# Side-chain swaps in a minibinder for an ssDNA-binding protein

The target is an ssDNA-binding protein from Bacillota.

Target sequence: MASVSTEKMRTKKVKVWYEHLLEPKQDDSGKNYYDCMLLIPKTDTDVVAKARKLIDGLAKQVFGTAAGKVRKPLKDGCDFTNGKGEHPEEMDDYWYMNAKSQYKPDVIDVYKQKLETAEDVYSGMICLACINFYSYNEKTNKGVSCGLSSLVKVGAGERIVGQGSAESDFEGEDLSSYAEEPEDGEEDY

Starting binder sequence: MPPIEVDSEADFYRQMREAKAAFAALTEAEGDENGGELSPEARRLQLRADQYDFLAFSGEYRELIR

Modelled complex:
Amino acid sequence: MASVSTEKMRTKKVKVWYEHLLEPKQDDSGKNYYDCMLLIPKTDTDVVAKARKLIDGLAKQVFGTAAGKVRKPLKDGCDFTNGKGEHPEEMDDYWYMNAKSQYKPDVIDVYKQKLETAEDVYSGMICLACINFYSYNEKTNKGVSCGLSSLVKVGAGERIVGQGSAESDFEGEDLSSYAEEPEDGEEDY
Amino acid sequence: MPPIEVDSEADFYRQMREAKAAFAALTEAEGDENGGELSPEARRLQLRADQYDFLAFSGEYRELIR
């Protein structure tokens, strides 16, 4: 069955987690793709309602009476469990979606300049996202997924670091006496 | 829900396929019984499949391999 997709929508501020925006992942056939997890504040009820309208409309269009029985991309953060089996309490305040693209998405700043380095593009940053939704039907796995078109970085957020990095090694240390503000100057978390 | 325990990458993807198939089979069997909404059991299977999707997406299943 051919994939069907929706028009694009824009979010308000979202957190970006688990990003692969600069360097792609590979699918089973070796094809590149890019993705990230978008955390959408539950207080952004207008964004959530628009996303649900597009998702449910597409599901009905493609799957008809089975629309309530298919997988859907917008998930309740209250149900989130990380790879260690833990539930971060922060997630209670968010809906989340994995958003992906076959092509490298544009990540820009508020001056529309492309951001192309790991210093600027990372998990934990705050963005506006442009997304859409598309259908899939693979035997016993059918539903709607979220497509990522582009991101505008609007806040530094709190960088999520891997183990063995200087940021991980100094986690919890107050280093502010050696620096002023983070570089972006816009905060909304 | 019980923790996910895996012996290998192949075992992880086998479990993921089985979780997705279980969700699909239950929703097929239940049809329209709940007015198009998921039953509590179907919702639990959906959450289990979502947990596998996250582990695959994040790569964190690799930290669960024994």
């Amino acid at each position: 069955m051919a994939s069907v997709s929706t028009e694009k929508m824009r979010t308000k501020k979202v957190k970006v987690w688990y990003e692969h925006l600069l360097e792609p992942k590979q699918d089973d056939s070796g094809k590149n793709y890019y993705d990230c997890m978008l955390l959408i504040p539950k207080t952004d009820t207008d964004v959530v309602a628009k996303a649900r309208k597009l998702i449910d409309g597409l599901a009905k269009q493609v799957f008809g009476t089975a629309a309530g029985k298919v997988r859907k991309p917008l998930k309740d953060g209250c149900d989130f469990t990380n790879g260690k089996g833990e539930h971060p309490e922060e997630m209670d305040d968010y809906w989340y979606m994995n958003a992906k693209s076959q092509y490298k998405p544009d990540v820009i700043d508020v001056y529309k300049q492309k951001l192309e380095t790991a210093e600027d593009v990372y998990s934990g940053m705050i963005c506006l996202a442009c997304i859409n939704f598309y259908s899939y039907n693979e035997k016993t796995n059918k539903g709607v997924s979220c497509g990522l078109s582009s991101l505008v970085k609007v806040g530094a957020g709190e960088r999520i670091v891997g183990q063995g990095s200087a940021e991980s090694d100094f986690e919890g240390e107050d280093l502010s006496s050696y620096a002023e503000e983070p570089e972006d100057g816009e905060e909304d978390y | 829900m019980p923790p996910i325990e895996v012996d290998s990458e192949a075992d992880f993807y086998r479990q993921m396929r089985e979780a997705k198939a279980a969700f699909a089979a239950l929703t097929e069997a239940e049809g329209d019984e709940n007015g198009g909404e998921l039953s509590p059991e179907a919702r639990r299977l959906q959450l289990r499949a979502d947990q596998y999707d996250f582990l695959a997406f994040s790569g964190e299943y690799r930290e669960l391999i024994r």

Every structure and outcome here is computed rather than measured, so all statements about binding are predictions.

1. What comes of Y13F, which removes a hydroxyl from a first-helix binder residue that has no lasting contact with the target? The variant ranks about the same as the starting design, which remains the best design so far. F13 also stays clear of the target, although binder E63 now meets target Q163. The hydroxyl seems to contribute little.

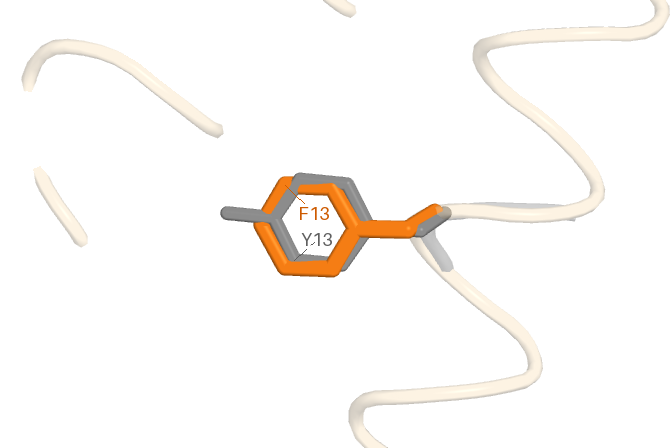
Y13F is shown with the old side chain gray and the new one orange; target residues, blue in these close-ups, are too distant to appear here. Throughout, dashed lines are the polar contacts of just the one model drawn; the discussion ignores those that don't recur across predictions.

2. Binder E60, in the third helix, lies against target Y18 and G83 and hydrogen-bonds to Y18 and the G83 backbone. How does the shorter acid of E60D fare? The ranking hardly moves, and E60 stays. D60 keeps only the G83 contact, which suggests that these hydrogen bonds are dispensable.

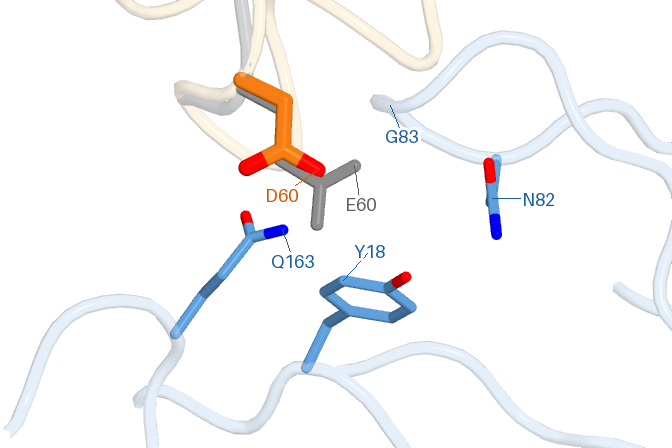
E60D is shown with target Y18, N82, G83 and Q163.

3. What happens with G31N, at a binder loop glycine that only grazes target K69? This variant ranks level with the best design so far and is set aside. N31 makes a backbone hydrogen bond to K69, but a bond from a flexible loop may do little more than replace one to water.

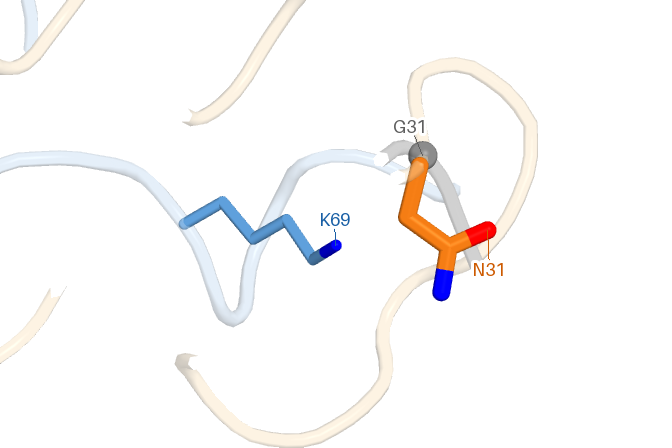
G31N is shown with target K69.

4. In the same binder loop, L38 rests against target K69. What is the effect of L38P? There is no real change in rank, so leucine remains. P38 touches target G68 instead, and the loop apparently tolerates both the stiffer residue and the shifted contact.

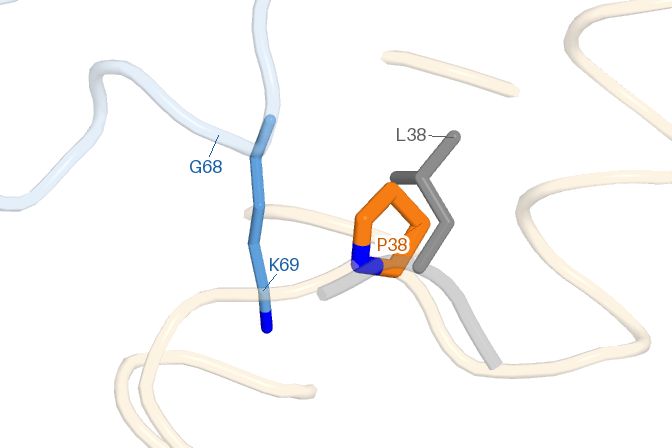
L38P is shown with target G68 and K69.

5. Binder D50, in the second helix, forms salt bridges with target R71 and K75. How does the large aromatic side chain of D50W compare? It ranks far worse and is dropped. W50 lies against target K75 and D79, but the salt bridges from this position are gone, and binder E60 no longer leans on target Y18. Binder D53 gains a bridge to K75, and L55 a contact with target G83, without making up the loss. This basic patch probably needs a compact, negatively charged partner.

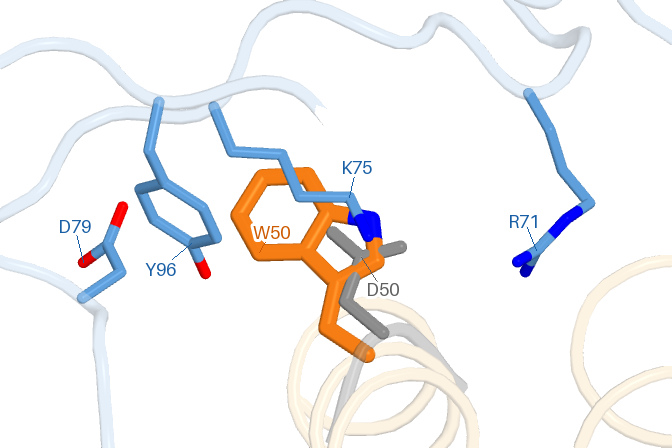
D50W is shown with target R71, K75, D79 and Y96.

6. What does S58K do, where the binder's second helix sets a small serine against target Y18? The variant ranks far worse, so serine stays. K58 still touches Y18, but binder E60 loses its contact with that ring and its hydrogen bonds to Y18 and the target G83 backbone, while binder Y13 reaches target D28. Since E60D sheds those bonds harmlessly, the likelier problem is lysine's own bulk or charge in a confined spot.

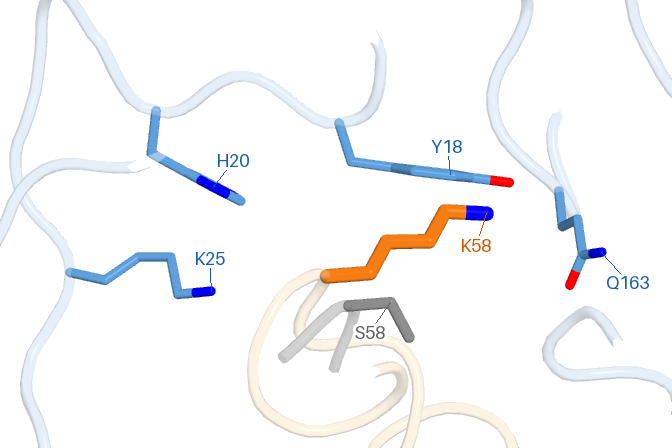
S58K is shown with target Y18, H20, K25 and Q163.

7. Binder M16, in the first helix, makes no consistent contact with the target. Where does M16L land? It ranks alongside the best design so far and is not kept. L16 is equally uninvolved, and exchanging similar hydrophobic residues here probably leaves the interface undisturbed.

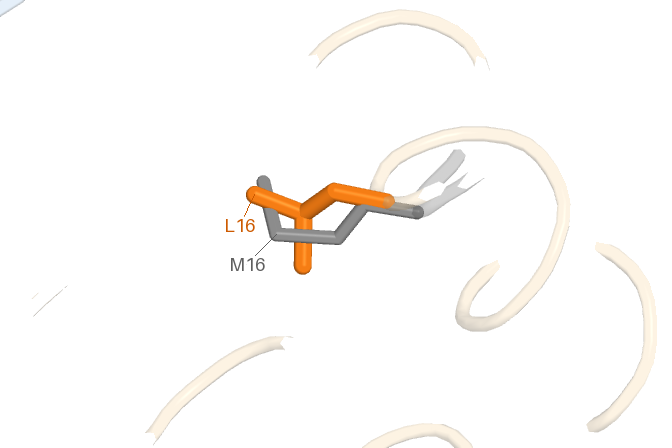
M16L is shown with no target residue near enough to be drawn.

8. Further along that helix, binder T27 sits against target K69. What follows from T27Y? The result ranks far worse, and the swap is discarded. Y27 still touches K69, so the contacts alone do not explain the fall. The large ring may be hard to accommodate beside this target loop.

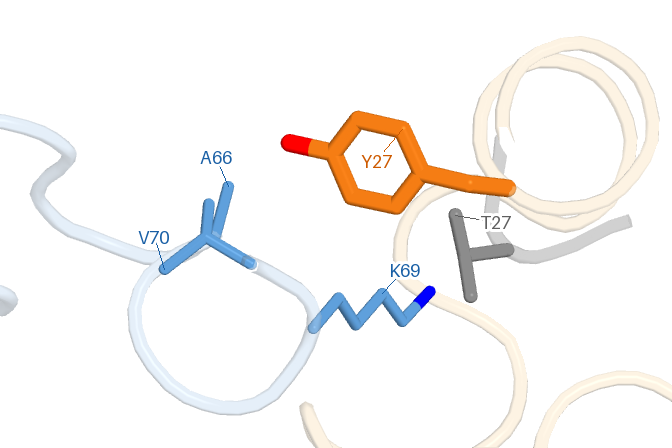
T27Y is shown with target A66, K69 and V70.

9. Binder F54, in the second helix, nestles among target Y18, M37, F80 and N82. How does F54R perform? It ranks worse, and phenylalanine is retained. R54 touches target F80 and Y96 and hydrogen-bonds to T81 and Y96, but gives up Y18, M37 and N82. Binder K20 also ends its close approach to the like-charged target R71. Neither that relief nor the new bonds seem to replace a ring in this largely hydrophobic pocket.

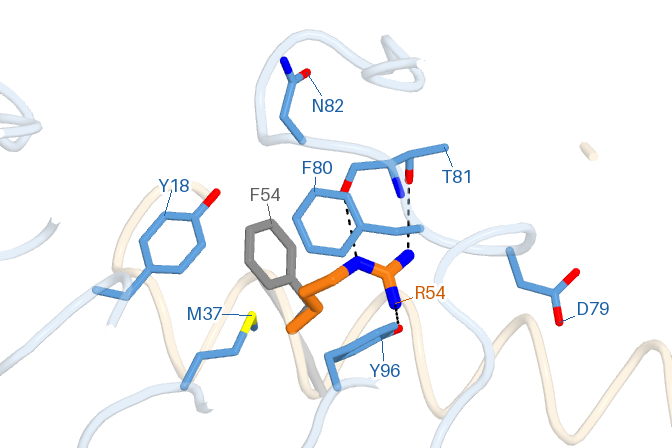
F54R is shown with target Y18, M37, D79, F80, T81, N82 and Y96.

10. A helical turn later, binder F57 contacts target Y18, D35, C36, M37 and N98, and its backbone hydrogen-bonds to target K25. What results from F57Q? This variant ranks better and becomes the best design so far. Q57 keeps the K25 bond and the N98 contact while losing the rest. Fewer contacts do not in themselves explain a gain, but an amide may suit the polar D35 and N98 better than a ring that shields them from water.

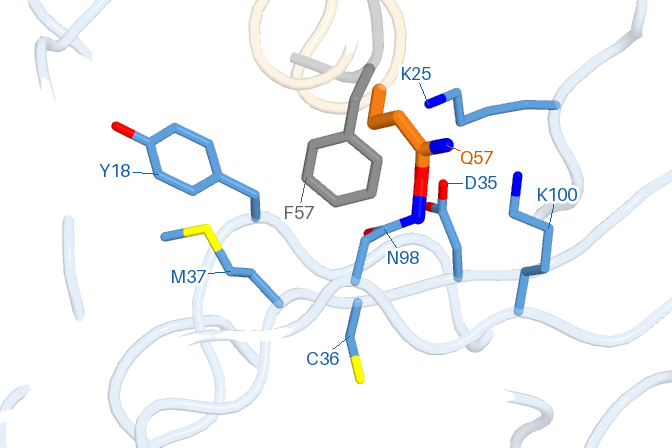
F57Q is shown with target Y18, K25, D35, C36, M37, N98 and K100.

11. With Q57 in place, what does A56F do at the neighboring binder alanine, which only brushes target K25? The ranking is essentially unchanged, and alanine stays. F56 makes a backbone hydrogen bond to K25 and touches target D27. An acidic neighbor probably offers the ring little hydrophobic reward.

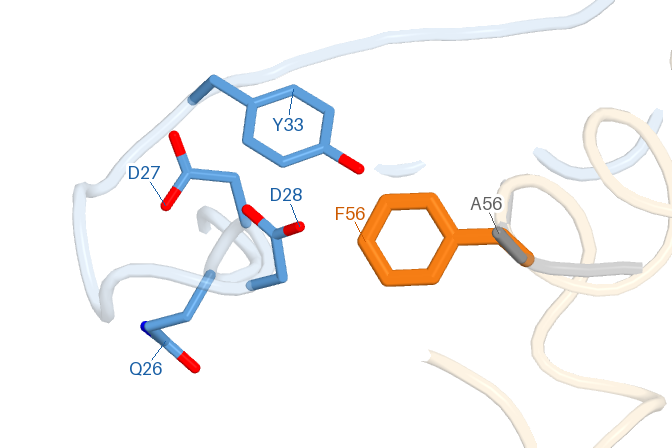
A56F is shown with target Q26, D27, D28 and Y33.

12. Binder T27 still lies against target K69. How does T27V, which replaces its hydroxyl with a methyl, turn out? It ranks about even with the best design so far and is not adopted. V27 keeps the K69 contact, though binder F23 loses touch with target V70. Taken with T27Y, this suggests that size matters more here than the hydroxyl does.

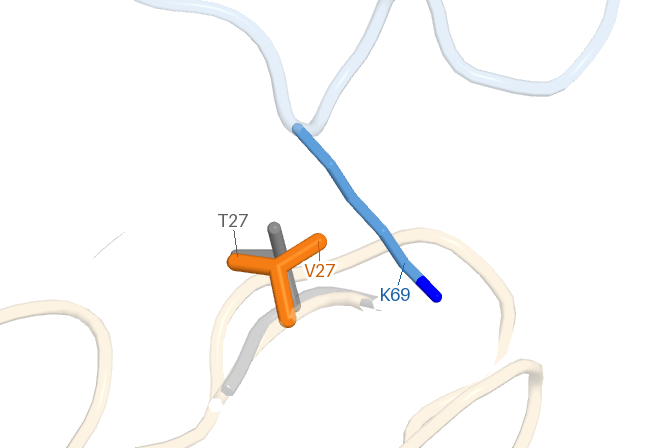
T27V is shown with target K69.

13. Binder R43, in the second helix, forms a salt bridge with target D79 in the starting model but has no dependable contact in the best design so far. What does R43K change? The rank holds about steady, and arginine is kept. K43 finds no stable partner either, so the choice between these positive residues appears unimportant.

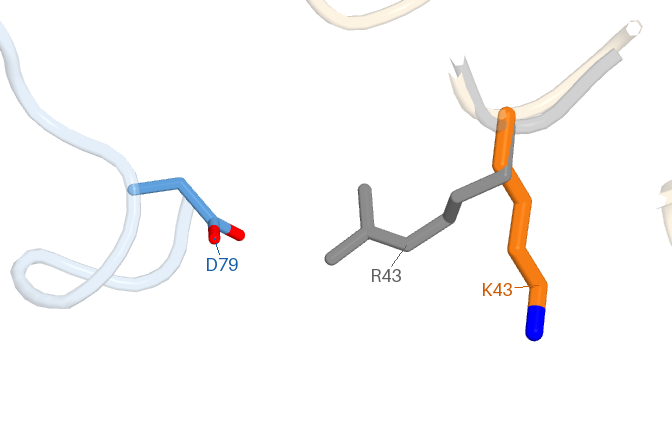
R43K is shown with target D79.

14. What happens when F54L puts a smaller hydrophobic side chain where the binder's ring meets target Y18, M37, F80 and N82? The variant ranks worse and is passed over. L54 keeps Y18, F80 and N82 but misses M37. Elsewhere, binder R17 bridges to target D28, binder L55 and Q57 touch target G83 and Y18 respectively, and binder K20 eases away from target R71. Both swaps at position 54 lose M37, suggesting that the broad ring is needed to fill the pocket.

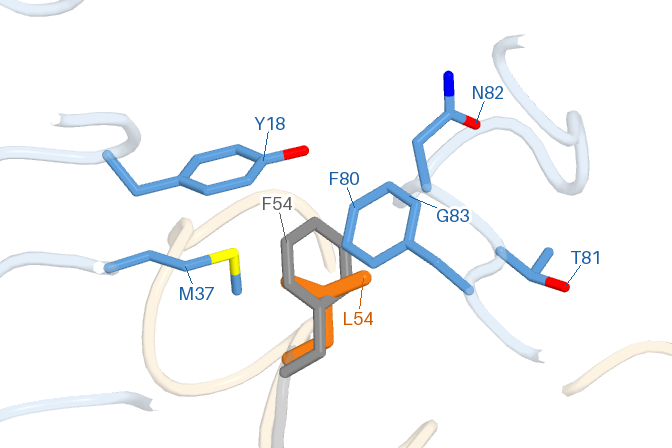
F54L is shown with target Y18, M37, F80, T81, N82 and G83.

15. In the best design so far, binder Y13 makes only glancing contact with target D28. How does Y13K fare? It ranks better and is carried forward together with Q57. K13 forms a salt bridge with D28. At the binder's N-terminus, M1 now touches target T81 and bonds to it through its backbone, and P3 meets target K84, while binder E60 loses its bond to the target G83 backbone. As uncharged Y13F makes no difference, charge pairing is a likely cause, perhaps helped by the N-terminal contacts.

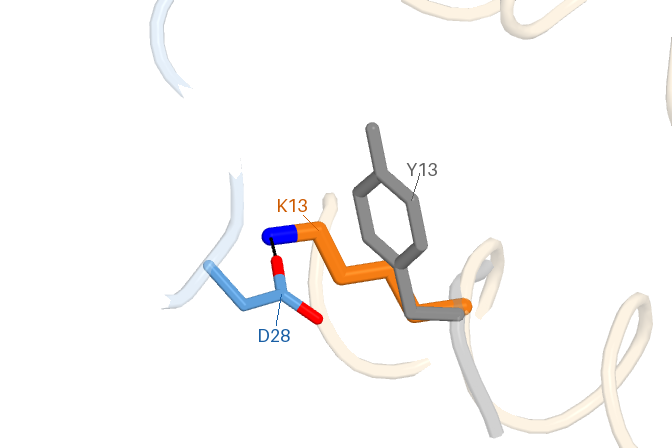
Y13K is shown with target D28.

16. Binder L47, in the second helix, leans on target D79. What is the outcome of L47F? This variant ranks worse, so leucine stays. F47 still touches D79, and binder E60 regains its contact and hydrogen bond with target G83, but binder M1 and P3 lose their hold on target T81 and K84. The larger ring may shift the binder enough to loosen its N-terminus.

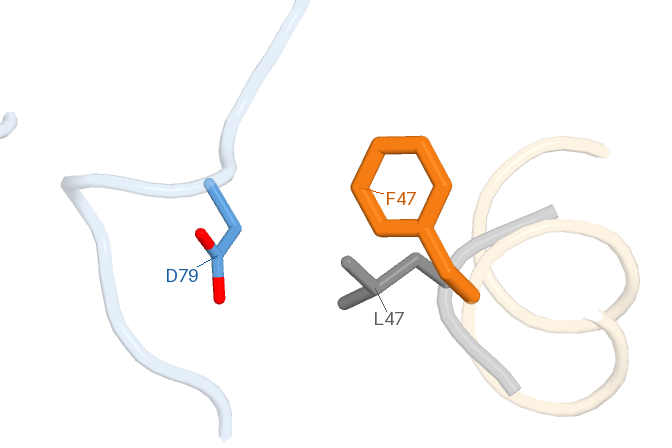
L47F is shown with target D79.

The best design overall carries Y13K/F57Q. It ranks far better than the starting design, and its interface is predicted with confidence.

Final binder sequence: MPPIEVDSEADFKRQMREAKAAFAALTEAEGDENGGELSPEARRLQLRADQYDFLAQSGEYRELIR

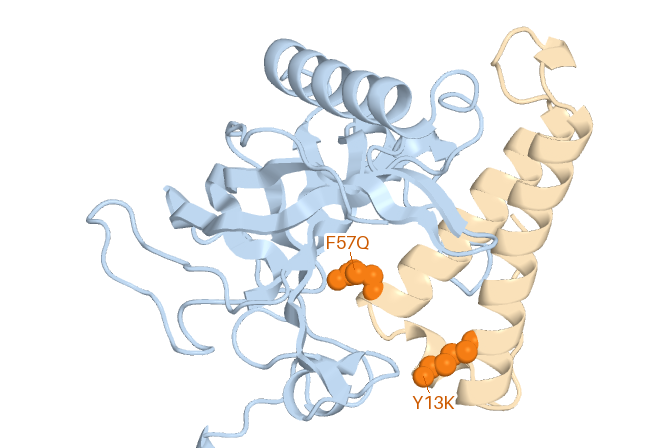
The final complex is shown with the target pale blue, the binder pale orange and the side chains changed by Y13K/F57Q as orange spheres.

The predictions favor an interface built around the binder's second helix. Position 54 does best with phenylalanine, which spans target Y18, M37, F80 and N82. Position 50 appears to need an acid facing target R71 and K75, joined there by binder D53. Position 57 prefers glutamine to phenylalanine, and in the final model it hydrogen-bonds to target D35 and the Y18 backbone. On the first helix, lysine at 13 is favored opposite target D28.

Snug contacts appear to call for modest side chains: serine at binder position 58 against target Y18, threonine or valine at 27 against target K69, and leucine at 47 against target D79. The swaps tried at binder positions 16, 31, 38, 43, 56 and 60 make little difference. The predictions argue against enlarging the snug positions, putting tryptophan in place of the acid at 50, or trading the ring at 54 for a smaller or charged side chain.